Designing a minibinder for a Varibaculum cambriense helix-turn-helix protein

The target is a helix-turn-helix domain-containing protein from Varibaculum cambriense.

Target sequence: MTPAQFRVYRQALGLSNRVCADELHVNLRSVQLWQKPDATIPPFAAAWLSKKWDIMLKRIETALDVSDLDTVGTPVKLTLSRTTSQLDASGLKDLSPVEAAAMAGILAASCQLAGRDVAIEYAQE

Starting binder sequence: SSDRRRFMRMLVDLARKKLKENGIVPTLFAKAVVISYVKDYIEENKEDPVIKKFLENPEDEEAFEEIRELMEKVMDEVIKLIKQ

Predicted structure:
């Protein structure tokens, strides 16, 4: 994994440098330095981010499969949680609100490429 | 294939039911998360007699009912994991 790939993948997943540092148990400065052009990404950090990326790919693929079984001729409805409490109620405790929004964006793009219209709405309280 | 689509529809229906029973709104992504875990379970347990029988004979009604019962138990465990 290159420094550029690390930056692109973490940003696409909605992961701030601080969240990466906290989950990897390293200093924020270390994560920032890994993304410089001449840096080397440590294998443990590369493995961690690659696993998150693969989990995302599997979830998006599965969501597309599920959407094909929902009512044809209606937009794919995506519900965006705004708060940690709403994420807990939706069973998405492993994602922050920013990460959930990133997933919704990837899913929306994927649905549209598959020929489905998409409607995105905030979760109701 | 029609057998694969039938199996996937069964998983979607089970996931919706199990999420609702546990007070979780069965959004597209919540169902996808549950089913993604189930797919991992199947891949990791291909030698399980129920899974093996279904994968070899997906049209067999007995094999389908047996794997449906197994998937229901697996989803119960997956939802416990998600709620932690």
């Amino acid at each position: 994994m290159t420094p550029a790939q690390f930056r692109v993948y973490r940003q696409a997943l909605g992961l701030s440098n601080r969240v990466c540092a906290d989950e990897l148990h390293v200093n924020l400065r270390s994560v920032q330095l890994w993304q410089k052009p001449d840096a080397t990404i440590p294998p443990f950090a590369a493995a961690w981010l690659s696993k998150k990326w693969d989990i995302m790919l599997k979830r998006i693929e599965t969501a597309l499969d599920v959407s094909d079984l929902d009512t044809v001729g209606t937009p794919v409805k995506l519900t965006l949680s705004r708060t940690t409490s709403q994420l807990d109620a939706s069973g998405l405790k492993d994602l922050s609100p920013v990460e959930a929004a990133a997933m919704a964006g990837i899913l929306a793009a994927s649905c549209q490429l598959a020929g489905r219209d998409v409607a995105i709405e905030y979760a109701q309280e | 294939s029609s057998d694969r689509r039938r199996f996937m529809r069964m998983l979607v229906d089970l996931a919706r039911k199990k999420l609702k029973e546990n007070g979780i709104v069965p959004t597209l992504f919540a169902k996808a998360v549950v089913i993604s875990y189930v797919k991992d379970y199947i891949e990791e347990n291909k030698e399980d007699p129920v899974i093996k029988k279904f994968l070899e004979n997906p049209e067999d009604e007995e094999a389908f009912e047996e794997i449906r019962e197994l998937m229901e138990k697996v989803m119960d465990e997956v939802i416990k994991l998600i709620k932690q």

All structures and binding effects described here come from computation, not from measurement.

What L28F+F29Y does is sharply reduce predicted binding, so the starting sequence remains the working design. In binder helix 2, F28 keeps leucine's contacts with target A63, V66 and S67 and also reaches V76, L78 and L107, while Y29 loses target R59. Touching more residues need not mean fitting better, though either substitution could be responsible.

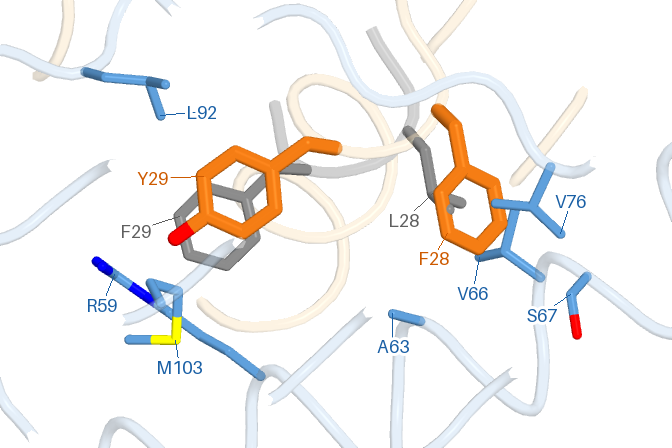
L28F+F29Y, with old side chains gray, new ones orange, and target residues including R59, A63, V66 and M103 blue. Dashes in these pictures mark polar contacts in a single prediction; a bond that most other predictions lack is treated as absent in the text.

The predicted effect of F29E is favorable for binding, and it is carried forward. Phenylalanine lay against target R59, L92 and M103. Glutamate keeps the M103 contact and hydrogen-bonds to the backbone of target T79, plausibly anchoring helix 2 to that strand. Binder T27 also meets T79, and binder S36 gains a hydrogen bond to target T62.

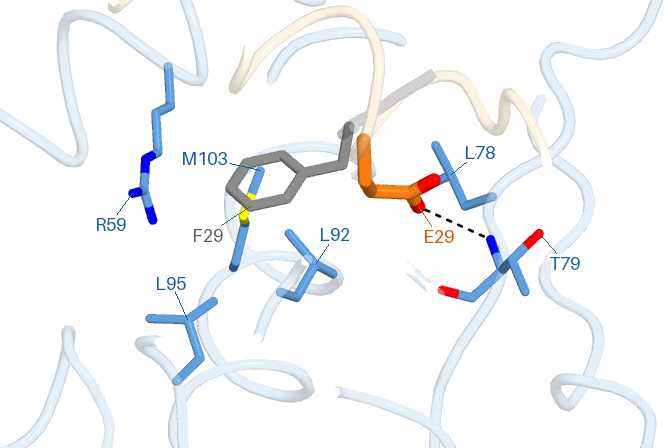
F29E beside target R59, T79, L92 and M103.

For the binder carrying R9H+E29Q+A32L+D40L, predicted association is strongly disfavored relative to the working design. H9 still touches target L69, and Q29 keeps the backbone hydrogen bond. However, L40 gives up the salt bridge to target K58, and L32 extends toward target M103 and L107 while binder L28 loses target A63 and S67. Crowding and lost charge pairing may both contribute.

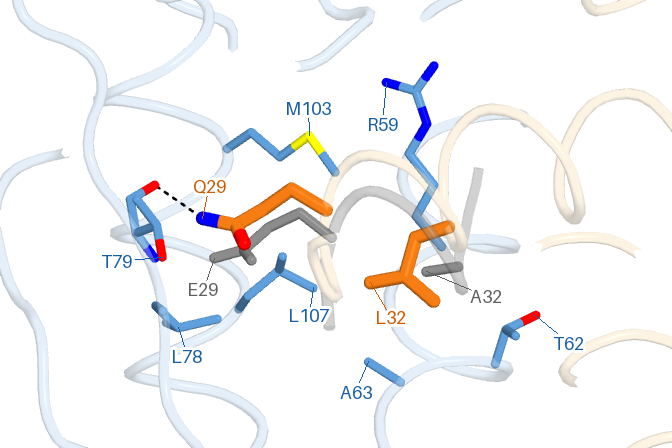
E29Q+A32L with target T62, A63, T79, M103 and L107.

V12T+S36T boosts predicted binding and joins the working design. In helix 1, position 12 shifts from target V66 to L69. In helix 2, T36 keeps serine's hydrogen bond to target T62 and adds contact with K58 and R59, probably through its extra methyl group. Binder R4 also pairs with target D65. The credit cannot be divided between the substitutions.

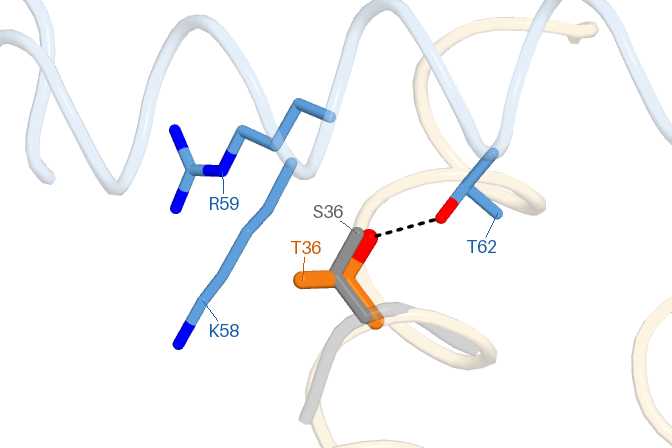
S36T beside target K58, R59 and T62.

The computed effect of T36E is unfavorable for binding. Glutamate forms a salt bridge with target R59 but surrenders threonine's packing and its hydrogen bond to target T62. Binder R4 also loses target D65, and binder E29 loses target M103. The new charge pair apparently cannot repay those losses.

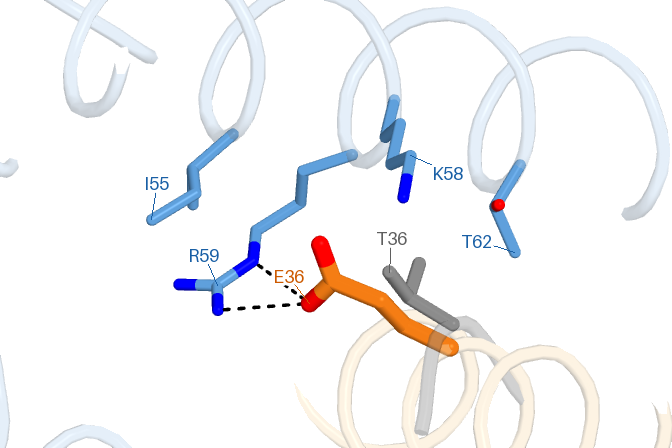
T36E with target I55, K58, R59 and T62.

With E29L, modelled association is disfavored relative to the working design. Leucine rests against target L92 and M103, but its side chain cannot hydrogen-bond to the T79 backbone. This lone substitution supports the idea that the polar anchor is worth more here than hydrophobic contact.

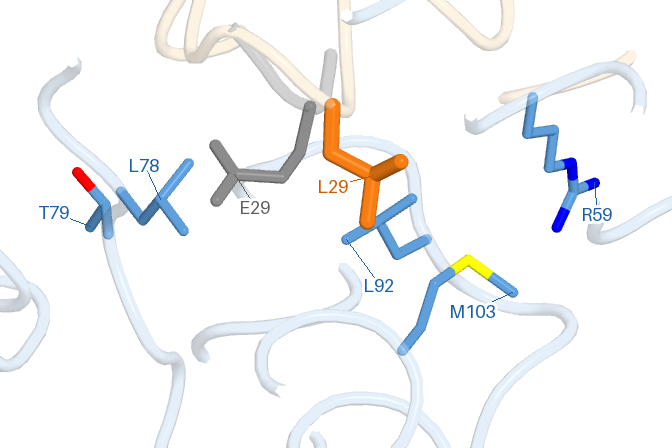
E29L near target T79, L92 and M103.

What E29D+Q84R does is greatly reduce predicted binding. Aspartate keeps the charge but is one methylene shorter, and it contacts target L92 in place of T79 and M103, suggesting that reach matters. At the binder's C terminus, R84 loses the backbone hydrogen bond to target K93, which may add to the cost.

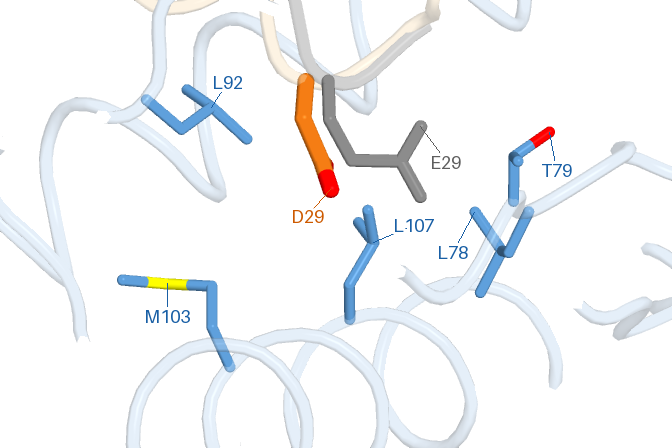
E29D near target T79, L92 and M103.

The predicted effect of K31V+D40M+I82Y+Q84F is roughly neutral, and the working design stays unchanged. V31 settles against target V66, while Y82 in helix 4 contacts target L92 and D94 and makes a backbone hydrogen bond with K93. These gains may offset the loss of position 40's salt bridge and position 84's hydrogen bond.

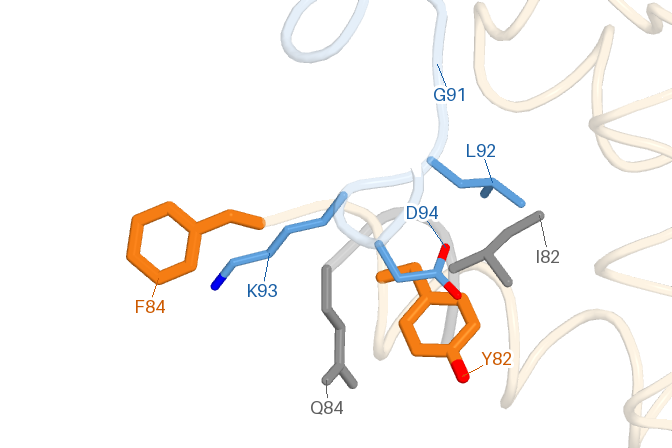
I82Y+Q84F beside target G91, L92, K93 and D94.

For the binder carrying R5Y+E29D+K39F+D40A, predicted association is strongly disfavored. No reliable bound arrangement emerges, so the new contacts cannot be read. The replaced side chains supplied salt bridges to target D68, D65 and K58, along with the T79 hydrogen bond, and removing them together probably strips away too much polar anchoring.

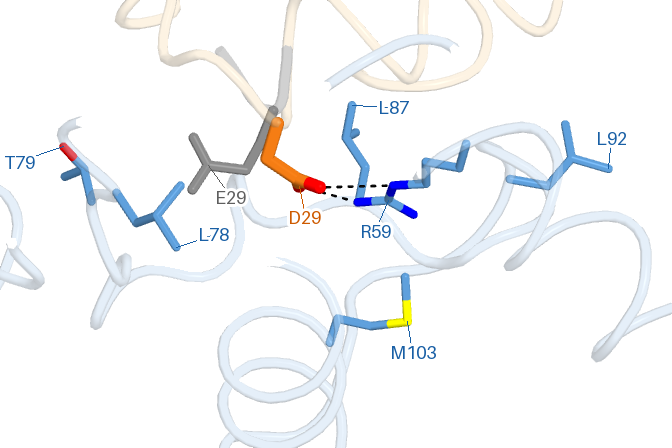
E29D with target R59, T79, L92 and M103.

R5Y+E29F reduces predicted binding. Y5 in helix 1 still touches target L69 but loses arginine's salt bridge and hydrogen bond to target D68. F29 spreads across target L92, M103, A104 and L107 without bonding to T79. Aromatic packing seems a poor exchange for these polar interactions.

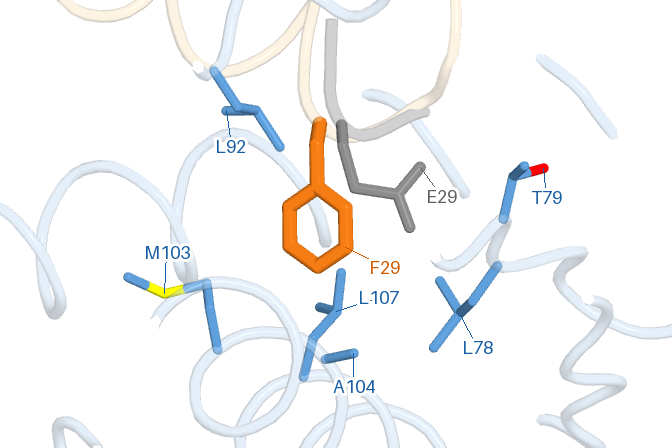
E29F among target T79, L92, M103, A104 and L107.

The modelled effect of T27L+I82Y is unfavorable for binding. L27, in the loop before helix 2, keeps contact with target T79. Y82 only grazes target G91, where isoleucine packed, and binder K39 loses its salt bridge to target D65. Tyrosine sat more closely in the earlier I82Y variant, so its fit may depend on accompanying substitutions.

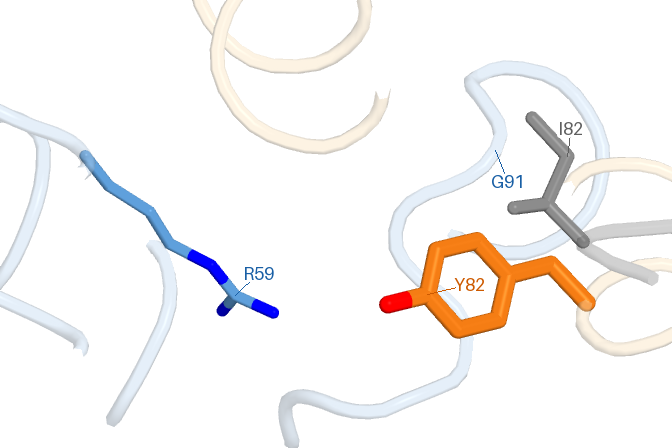
I82Y near target R59 and G91.

With T36Q, predicted association is weaker than for the working design. Glutamine retains the hydrogen bond to target T62 and contact with K58, but leaves R59, and binder D40 loses its salt bridge to K58. As with glutamate, a longer side chain appears ill suited to this spot.

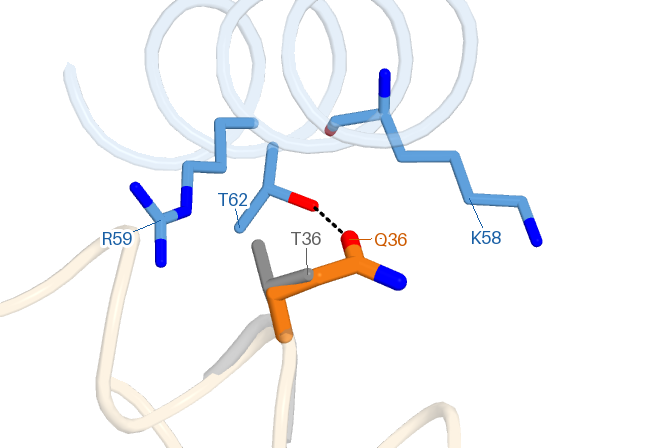
T36Q beside target K58, R59 and T62.

What T12V+D40S does is reduce computed binding. V12 returns from target L69 to V66, and uncharged S40 has no lasting target contact to replace the K58 salt bridge. Binder R4 also loses target D65. Either the reversion or the lost charge could explain the decline.

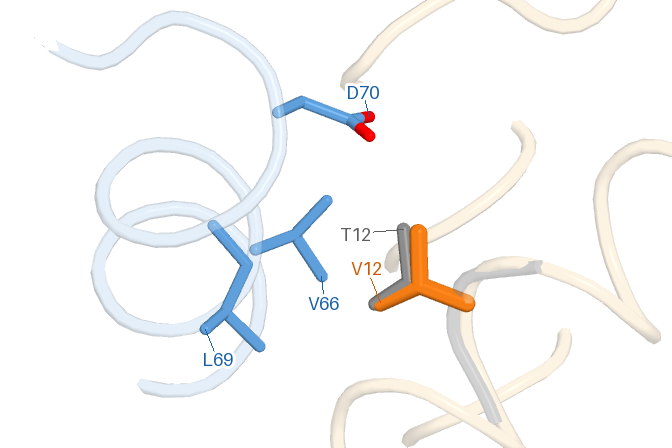
T12V near target V66, L69 and D70.

The predicted effect of R5Q+L28T+K31E+I82A is strongly unfavorable for binding. Q5 loses the bonds to target D68, T28 keeps target A63 but loses V66, and A82 scarcely reaches target G91. Position 31 only brushes target V66 before and after. Shortening side chains at several contact points probably loosens the whole interface.

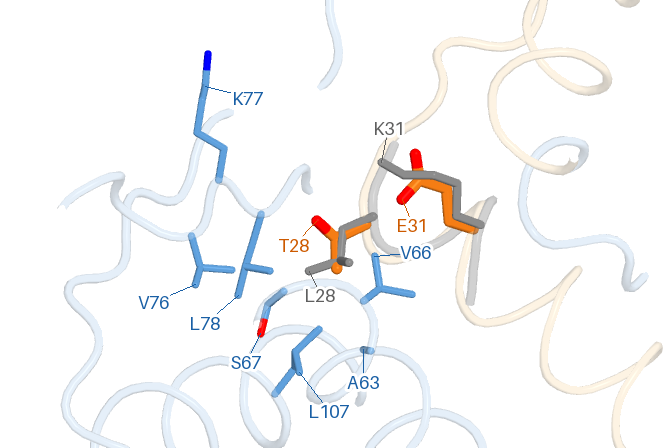
L28T+K31E with target A63, V66, S67 and L78.

For the binder carrying M8H, modelled association is strongly disfavored. Methionine in helix 1 only skims target D65, V66 and L69, whereas histidine lies against D65. These contacts do not explain so large a drop.

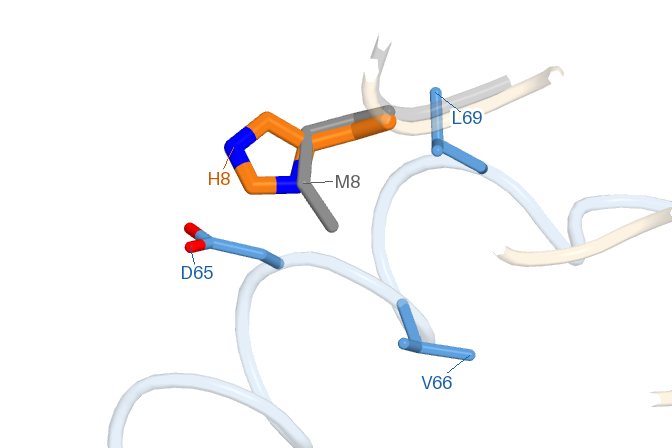
M8H beside target D65, V66 and L69.

L28E sharply reduces predicted binding. Leucine rested on target A63 and V66, and glutamate leaves them for target L78. The likely cost is lost hydrophobic packing plus a charge in nonpolar surroundings. Unlike its neighbor E29, this glutamate finds no hydrogen-bond partner on the target.

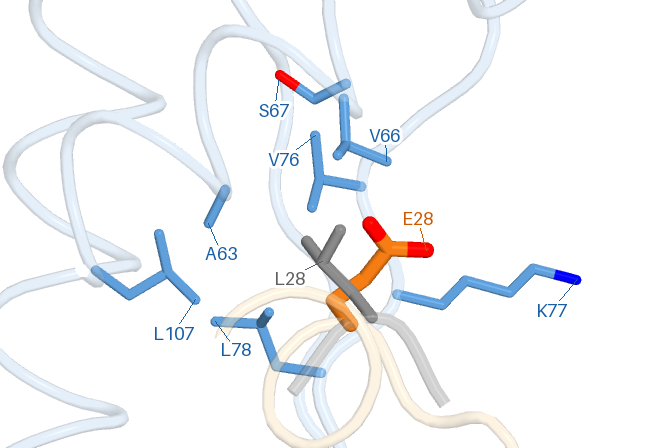
L28E among target A63, V66, L78 and L107.

The computed effect of T27I+T36V is about neutral for binding, and the pair is not kept. V36 packs against target K58, R59 and T62 without threonine's hydrogen bond. I27 adds target S90 to its T79 contact, and binder V25 gains a backbone hydrogen bond with target A89, while binder K39 loses its salt bridge. A compact branched shape may matter more than the hydroxyl at 36, though the loop's gains could mask a cost.

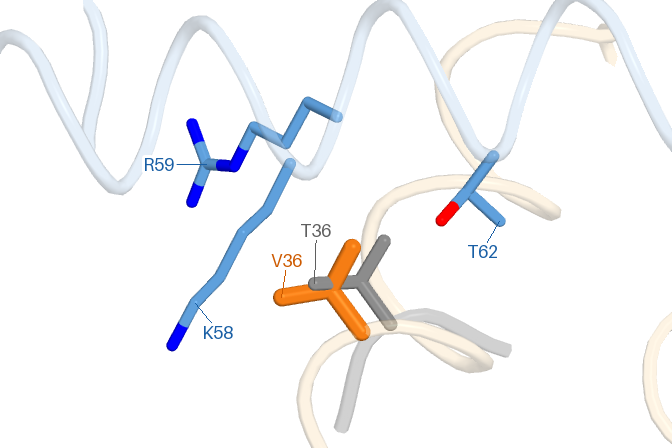
T36V beside target K58, R59 and T62.

For the binder carrying R4H+I24F+K73I+Q84A, predicted association is favored over the working design, and all four substitutions are carried forward. Loop residue F24 covers target G91 as well as S90, binder V25 bonds backbone to backbone with target A89, and binder A30 meets S90. H4 gives up the salt bridge to target D65, position 73 stays off the interface, and A84 retains the backbone bond to target K93. A better seated loop is a plausible cause, but no variant isolates I24F.

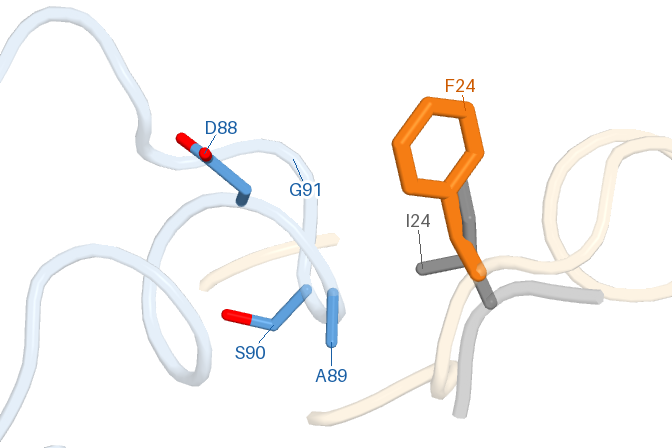
I24F beside target D88, A89, S90 and G91.

What V38A+I79M does is reduce predicted binding. These binder positions, in helices 2 and 4, have no persistent target contact before or after, yet binder I82 loses target G91. The effect may be indirect, through altered packing within the binder.

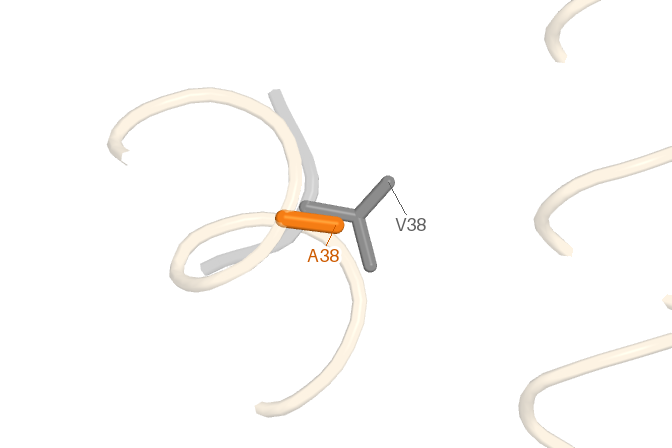
V38A, with no target residue near enough to be drawn.

The best design overall carries R4H+V12T+I24F+F29E+S36T+K73I+Q84A. It is predicted to bind far better than the starting sequence, with a confidently modelled interface.

Final binder sequence: SSDHRRFMRMLTDLARKKLKENGFVPTLEAKAVVITYVKDYIEENKEDPVIKKFLENPEDEEAFEEIRELMEIVMDEVIKLIKA

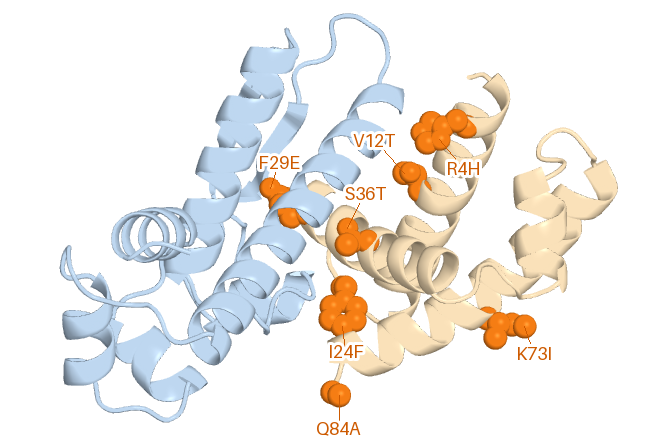
The final complex, with the target pale blue, the binder pale orange, and side chains that differ from the start as orange spheres.

The predictions favor a binder whose helix 2 carries the center of the interface. They prefer leucine at 28 against target A63 and V66, glutamate at 29 reaching the target T79 backbone, and a compact branched residue such as threonine at 36 against target K58, R59 and T62. The best design also keeps a small alanine at 32 and pairs binder R5, K39 and D40 with target D68, D65 and K58, respectively, although these positions were changed only in combinations.

On one flank, the predictions favor methionine at 8 and, less certainly, threonine at 12 beside target L69. On the other, they favor hydrophobic contact from binder F24 and I82 around target S90 and G91, supported by backbone hydrogen bonds from positions 25 and 84. They argue against charge at 28, hydrophobic or shorter replacements at 29, long polar side chains at 36 and histidine at 8, and suggest caution in trading salt bridges for bulk or altering binder V38 and I79 together.